Side chain replacements in a nanobody against a Pseudomonas DUF3757 domain-containing protein

The target, a DUF3757 domain-containing protein from Pseudomonas: MHKLLILSAFTTLAYAGGALADSCPNASDITQKPMGQGFAYTAPGGWSGDNPVADEGDIKSFKFTAVKLNTEVALCDFEGSGPMAGARLALREAKTPDQGDWKDGFCKSGSNNPQDCTFK

The starting nanobody, numbered sequentially along its chain: QVQLVESGGGLVQAGGSLRLSCAASGRDFSDINFAWFRQAPGKEREFVAAVFWGGITLYADSVKGRFTISRDNAKNTVFLQMNSLKPEDTAVYYCAAMNKRFVSIHAYSFDYWGQGTQVTVSS

All structures and outcomes here are computed predictions, and none has been tested by experiment.

Q: Does W53V/S104R weaken or strengthen binding to the target?

A: It greatly weakens predicted binding. The binder's W53 rests against target P83 and M84, whereas valine only grazes M84. R104 gains a hydrogen bond to the backbone of target S48, but binder F102 loses target E79, and binder V103 loses target V53 and M84. The new bond probably cannot repay the lost packing. The starting sequence remains the working design.

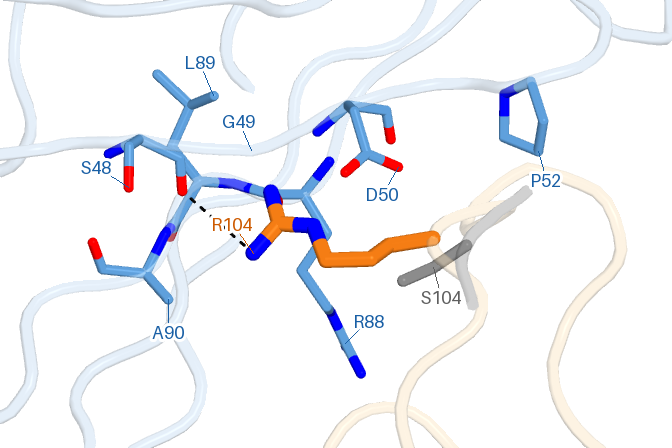
S104R near target S48, D50 and P52, with the old side chain in gray, the new one in orange and target residues in blue. Throughout, dashed lines are the polar contacts of just the one model drawn; the text goes by what most predictions agree on, which may be fewer bonds.

Q: If we make F52L/S109Y, do we lose affinity?

A: Yes, predicted affinity falls. Leucine at binder position 52 keeps target V53 but trades target P52 for M84. Y109 retains serine's backbone hydrogen bond to target R88, adds a bond to the S48 backbone, and spreads over G49, L75, R88 and A90, while binder Y108 loses L75. With so much contact gained, the decline has no clear explanation.

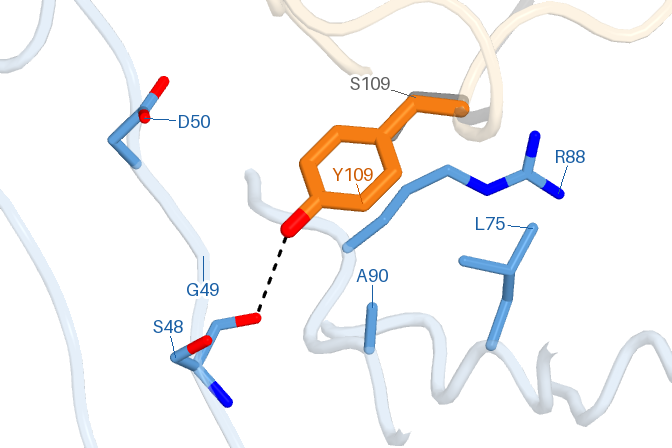
S109Y beside target S48, L75, R88 and A90.

Q: Does L58V/V103P/S109L strengthen how the binder holds onto the target?

A: Yes, modelled binding strengthens, and this becomes the working design. P103 keeps valine's contacts with target N51, P52, V53 and M84. L109 lies against target R88 in place of a backbone hydrogen bond, and V58 eases away from target P52.

Nearby, binder S104 and the I105 backbone take over from H106 in hydrogen bonding to target D50, and I105 meets target P52, though binder Y108 loses target V73 and L75. Proline restricts the backbone and may settle this CDR3 loop, but no single replacement can take the credit.

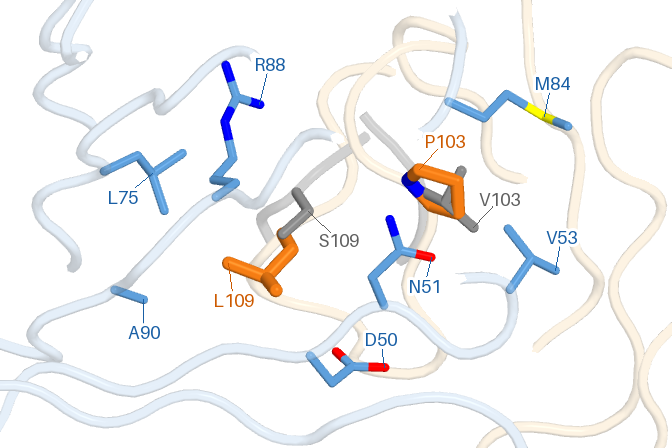
V103P/S109L among target N51, V53, M84 and R88.

Q: What happens to affinity when R101I/H106K/D111E is introduced into the binder?

A: Computed affinity falls sharply. Isoleucine gives up R101's salt bridge with target E79, and the backbone hydrogen bond to target G86 goes too. E111 keeps aspartate's charge yet loses the salt bridges to target K68 and R88, so length may matter as well. K106 touches target D50 as histidine does, leaving the lost charge pairs as the likelier cause.

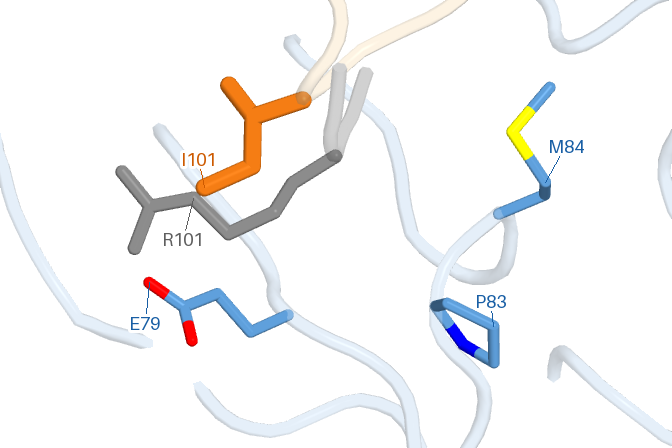
R101I near target E79, P83 and M84.

Q: Can you tell whether I56V/F102W damages the interface?

A: Yes, binding is expected to suffer badly. Binder F102 fits among target D77, E79, G86, A87 and R88. Tryptophan gains A85 but leaves E79 and R88, and binder R101 loses its backbone bond to G86, suggesting that the larger ring displaces the loop. The shorter V56 also loosens contact with target V53.

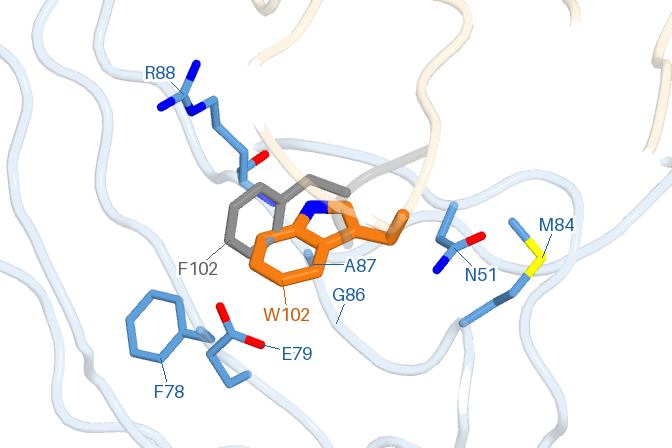
F102W among target E79, G86, A87 and R88.

Q: Would you rate I56F/K100M/D111Y as positive, negative or null for affinity?

A: Strongly negative, by prediction. Binder position 56 moves from target V53 to M84, and M100, like lysine, only skims target P83 and M84. The clearest loss is at binder 111, where uncharged tyrosine cannot replace the salt bridges to target K68 and R88.

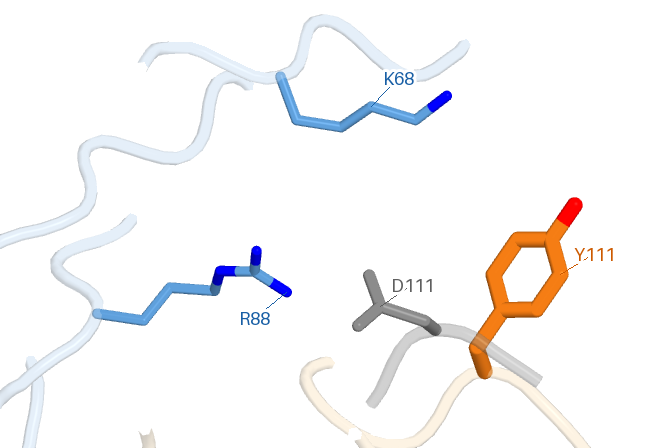
D111Y with target K68 and R88.

Q: Does F52Y/W53M/S104N weaken or strengthen binding?

A: It weakens modelled binding by a wide margin. Binder Y52 exchanges target V53 for M84, and binder M53 keeps M84 but lacks tryptophan's contact with P83. N104 loses serine's hydrogen bond to target D50, and the bond from the binder's I105 backbone disappears with it. Both packing and polar losses may contribute.

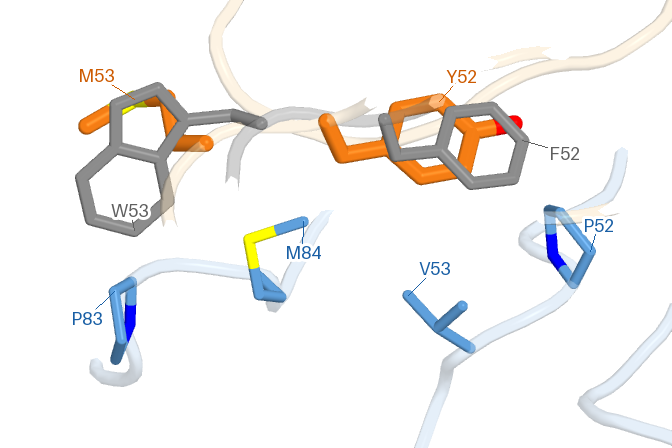
F52Y/W53M beside target P52, V53, P83 and M84.

Q: If we make K100W/Y108A, do we lose affinity?

A: Yes, computed affinity drops. W100 lies against target P83 and M84, which lysine hardly reaches. Alanine, however, gives up Y108's packing against target A90 and only brushes V73, L75, A90 and R92. Leaving that largely nonpolar patch uncovered may outweigh the gain.

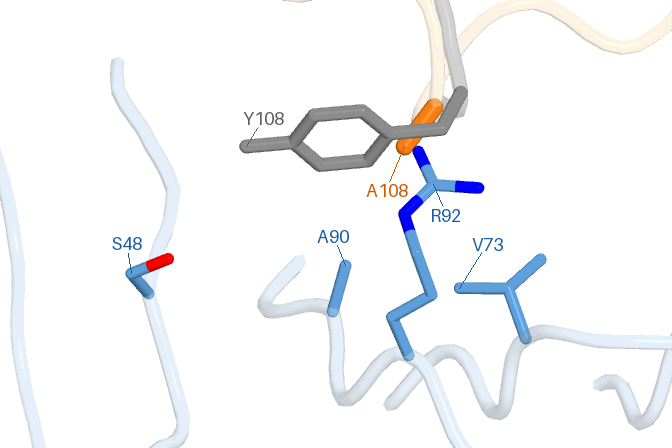
Y108A near target V73, A90 and R92.

Q: Does K100R/I105D strengthen the binder's hold?

A: No, predicted binding gets weaker. R100 gains a hydrogen bond to the backbone of target P83. But D105 gives up isoleucine's contact with target P52 and puts a negative charge beside target D50, which loses its hydrogen bonds from binder 104 and 105. Repulsion is a plausible cause.

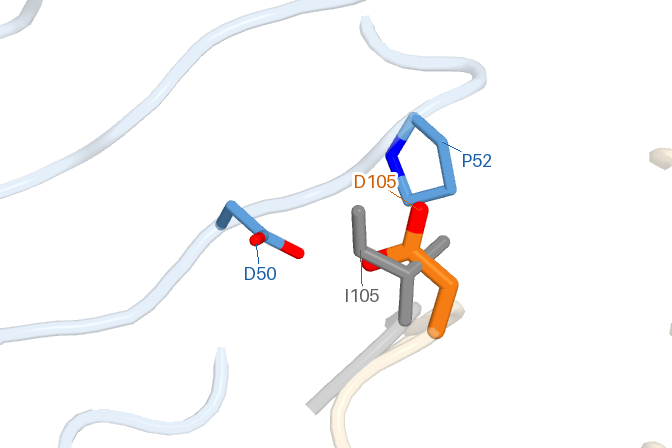
I105D beside target D50 and P52.

Q: What happens to affinity when we introduce V58I/S104L?

A: Predicted affinity falls steeply. The binder cannot be placed reliably on the target, so there are no new contacts to interpret. In the working design, V58 lightly touches target Q37 and P52, and S104 hydrogen bonds to target D50. A leucine side chain cannot make that bond, which may be part of the trouble.

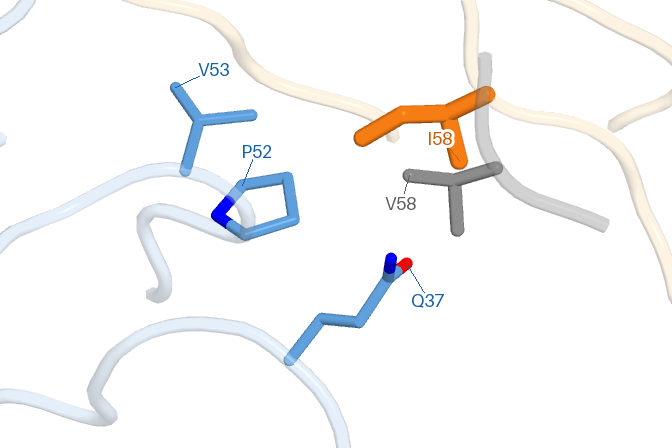
V58I with target Q37, P52 and V53.

Q: Would you say that K100Y/P103I damages the interface?

A: Yes, modelled binding suffers heavily. Y100, like lysine, scarcely reaches the target. I103 keeps target P52 and V53 but loses N51 and M84, and binder R101 loses its backbone bond to target G86. This fits the idea that proline helps shape the loop.

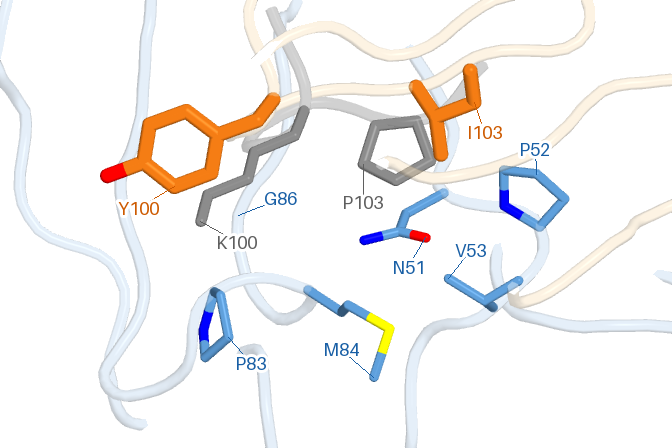
K100Y/P103I among target N51, P52, V53, P83 and M84.

Q: Is I56E/R101K positive, negative or null for affinity?

A: Positive, by prediction, and both replacements join the working design. E56 leans on target V53 just as isoleucine does. K101 preserves arginine's packing and salt bridge with target E79 and its backbone bond to G86, as suits another long, positive side chain. The unchanged contacts do not explain the gain.

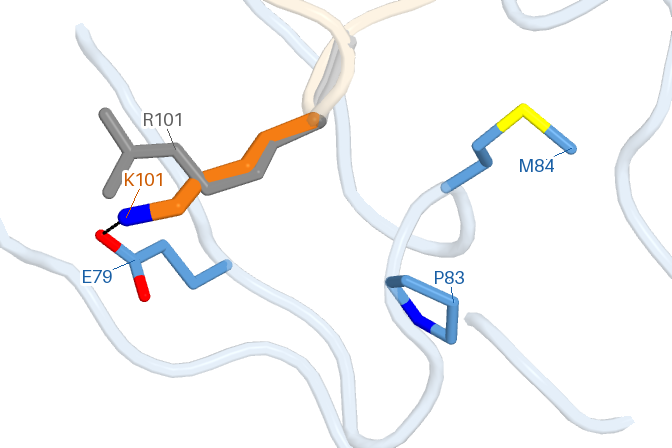
R101K near target E79, P83 and M84.

Q: Does T57Y/S104H weaken or strengthen binding?

A: It weakens computed binding severely. Binder position 57 goes from grazing target Q37 to making a backbone hydrogen bond with it. H104 touches target D50 without serine's hydrogen bond, and binder I105 loses its backbone bond there too. Serine's small size and hydroxyl seem to suit this spot.

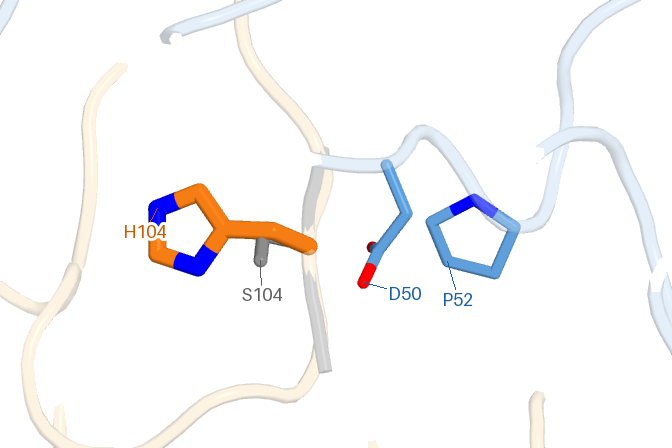
S104H beside target D50 and P52.

Q: If we make G54Q/Y108S, do we lose affinity?

A: Yes, affinity is predicted to fall. Binder Q54, like glycine, makes only glancing contact around target M84. S108 trades tyrosine's packing against target A90 for a hydrogen bond to R92, and binder P103 loses target P52. As with alanine, position 108 may offer too little nonpolar surface.

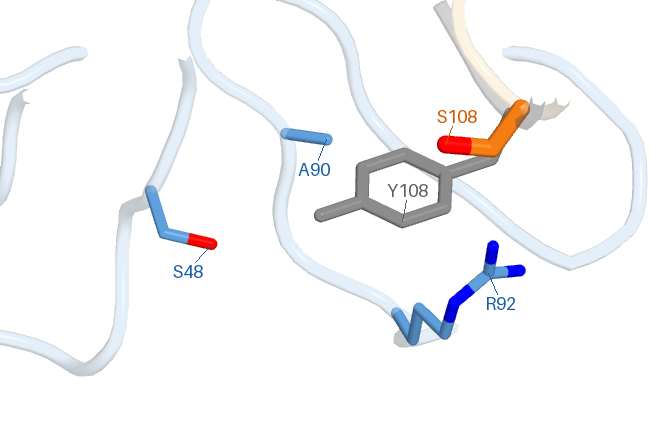
Y108S near target S48, A90 and R92.

Q: Does K101L/L109Y tighten the binder's grip?

A: No, modelled binding gets much weaker. L101 still touches target E79 but has no charge for the salt bridge, and its backbone bond to G86 is gone. Y109 leaves target R88 for L75, A90 and a hydrogen bond to the S48 backbone, while binder I105 loses its bond to target D50. The new contacts apparently cannot offset these losses.

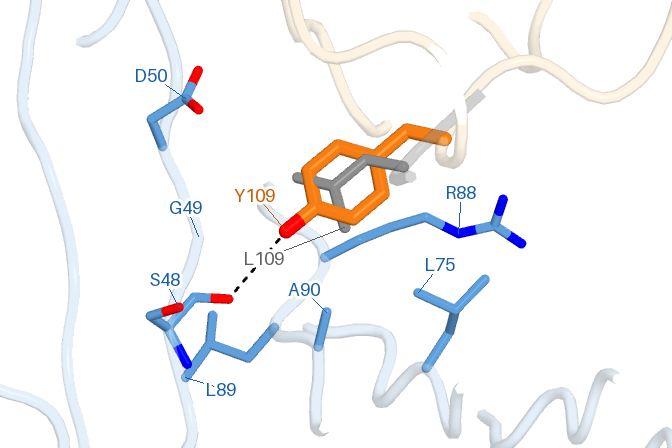
L109Y among target S48, L75, R88 and A90.

Q: What happens to affinity with F52H/H106M?

A: Predicted affinity holds about steady, and the working design is unchanged. Binder H52 keeps target V53 and swaps target P52 for M84, while M106 keeps target D50 and adds G49. Binder K101 loses its links to target E79 and G86, but binder K100 now forms salt bridges with D77 and E79. One lysine may be standing in for the other.

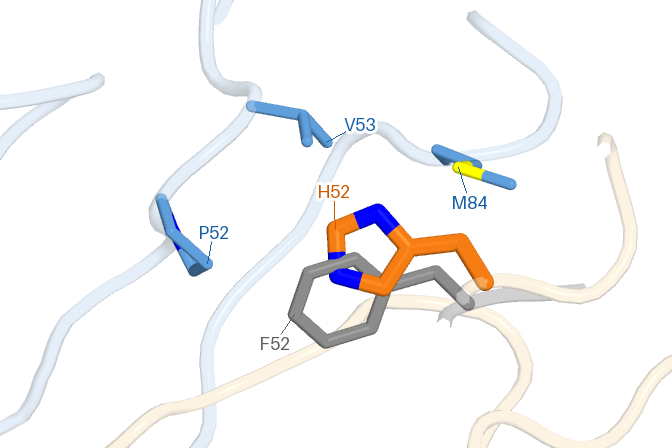
F52H beside target P52, V53 and M84.

Q: Can you tell whether Y108V/F110Y damages the interface?

A: No, it is expected to benefit binding, and both replacements enter the working design. V108 sits against target V73 and R92, whereas tyrosine rests on A90. A branched, nonpolar side chain may suit this patch better than tyrosine, alanine or serine. Binder position 110 has no lasting target contact before or after, though an indirect contribution remains possible.

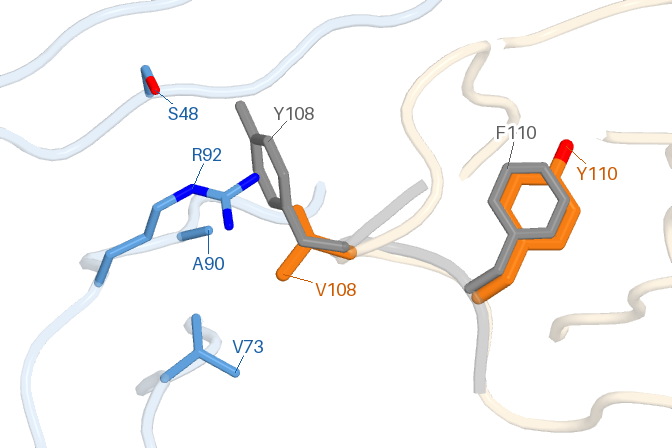
Y108V/F110Y with target V73, A90 and R92.

Q: How would you rate E56W/L109E for affinity: positive, negative or null?

A: Strongly negative, as computed. W56 shifts from target V53 to M84. E109 keeps the packing and backbone hydrogen bond that leucine now makes with target R88, but brings a negative charge close to target D50. Binder K101 also loses its salt bridge with target E79, and a new one from binder K100 to target D77 apparently does not compensate.

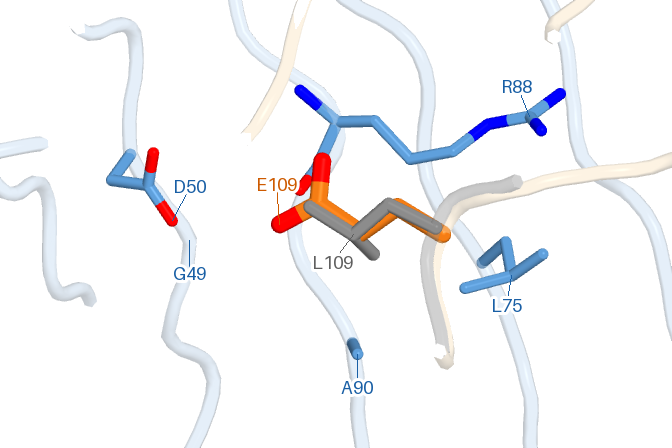
L109E near target D50, L75 and R88.

The best design overall carries I56E/L58V/R101K/V103P/Y108V/S109L/F110Y. It is predicted to bind far better than the starting nanobody, and its interface is modelled with confidence.

Its sequence: QVQLVESGGGLVQAGGSLRLSCAASGRDFSDINFAWFRQAPGKEREFVAAVFWGGETVYADSVKGRFTISRDNAKNTVFLQMNSLKPEDTAVYYCAAMNKKFPSIHAVLYDYWGQGTQVTVSS

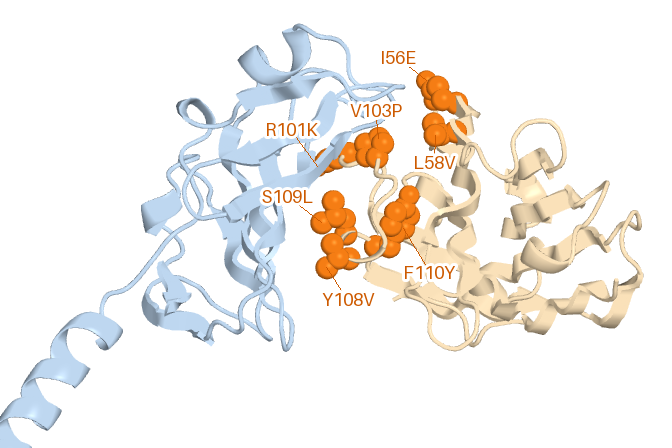
The final complex, with the target in pale blue, the binder in pale orange and the side chains that differ from the start as orange spheres.

What, then, does this target want from a binder? The replacements come in groups, so each preference is an inference. In CDR3, the predictions favor a positive side chain at 101 facing target E79, and aspartate at 111 pairing with target K68 and R88. Between them, they favor phenylalanine at 102 among target D77, E79 and G86 to R88, and proline at 103 against target N51, V53 and M84. Serine at 104 and the backbone of isoleucine at 105 supply hydrogen bonds to target D50. Moderate nonpolar side chains complete the loop, with valine at 108 against target V73 and R92, and leucine at 109 against target R88.

In CDR2, the predictions favor aromatic rings, with binder F52 over target P52 and V53, and binder W53 over target P83 and M84. Histidine at binder 52 is tolerated alongside methionine at 106.

The predictions disfavor designs with acidic residues at binder 105 or 109, near target D50, and those with uncharged residues at 101 or anything tried in place of D111. They also disfavor designs with larger side chains at 102 or 104, aromatic rings at 56 or 109, or very small residues at 108. An added hydrogen bond elsewhere seldom appears to make up for disturbing the contacts with target D50, E79 and R88.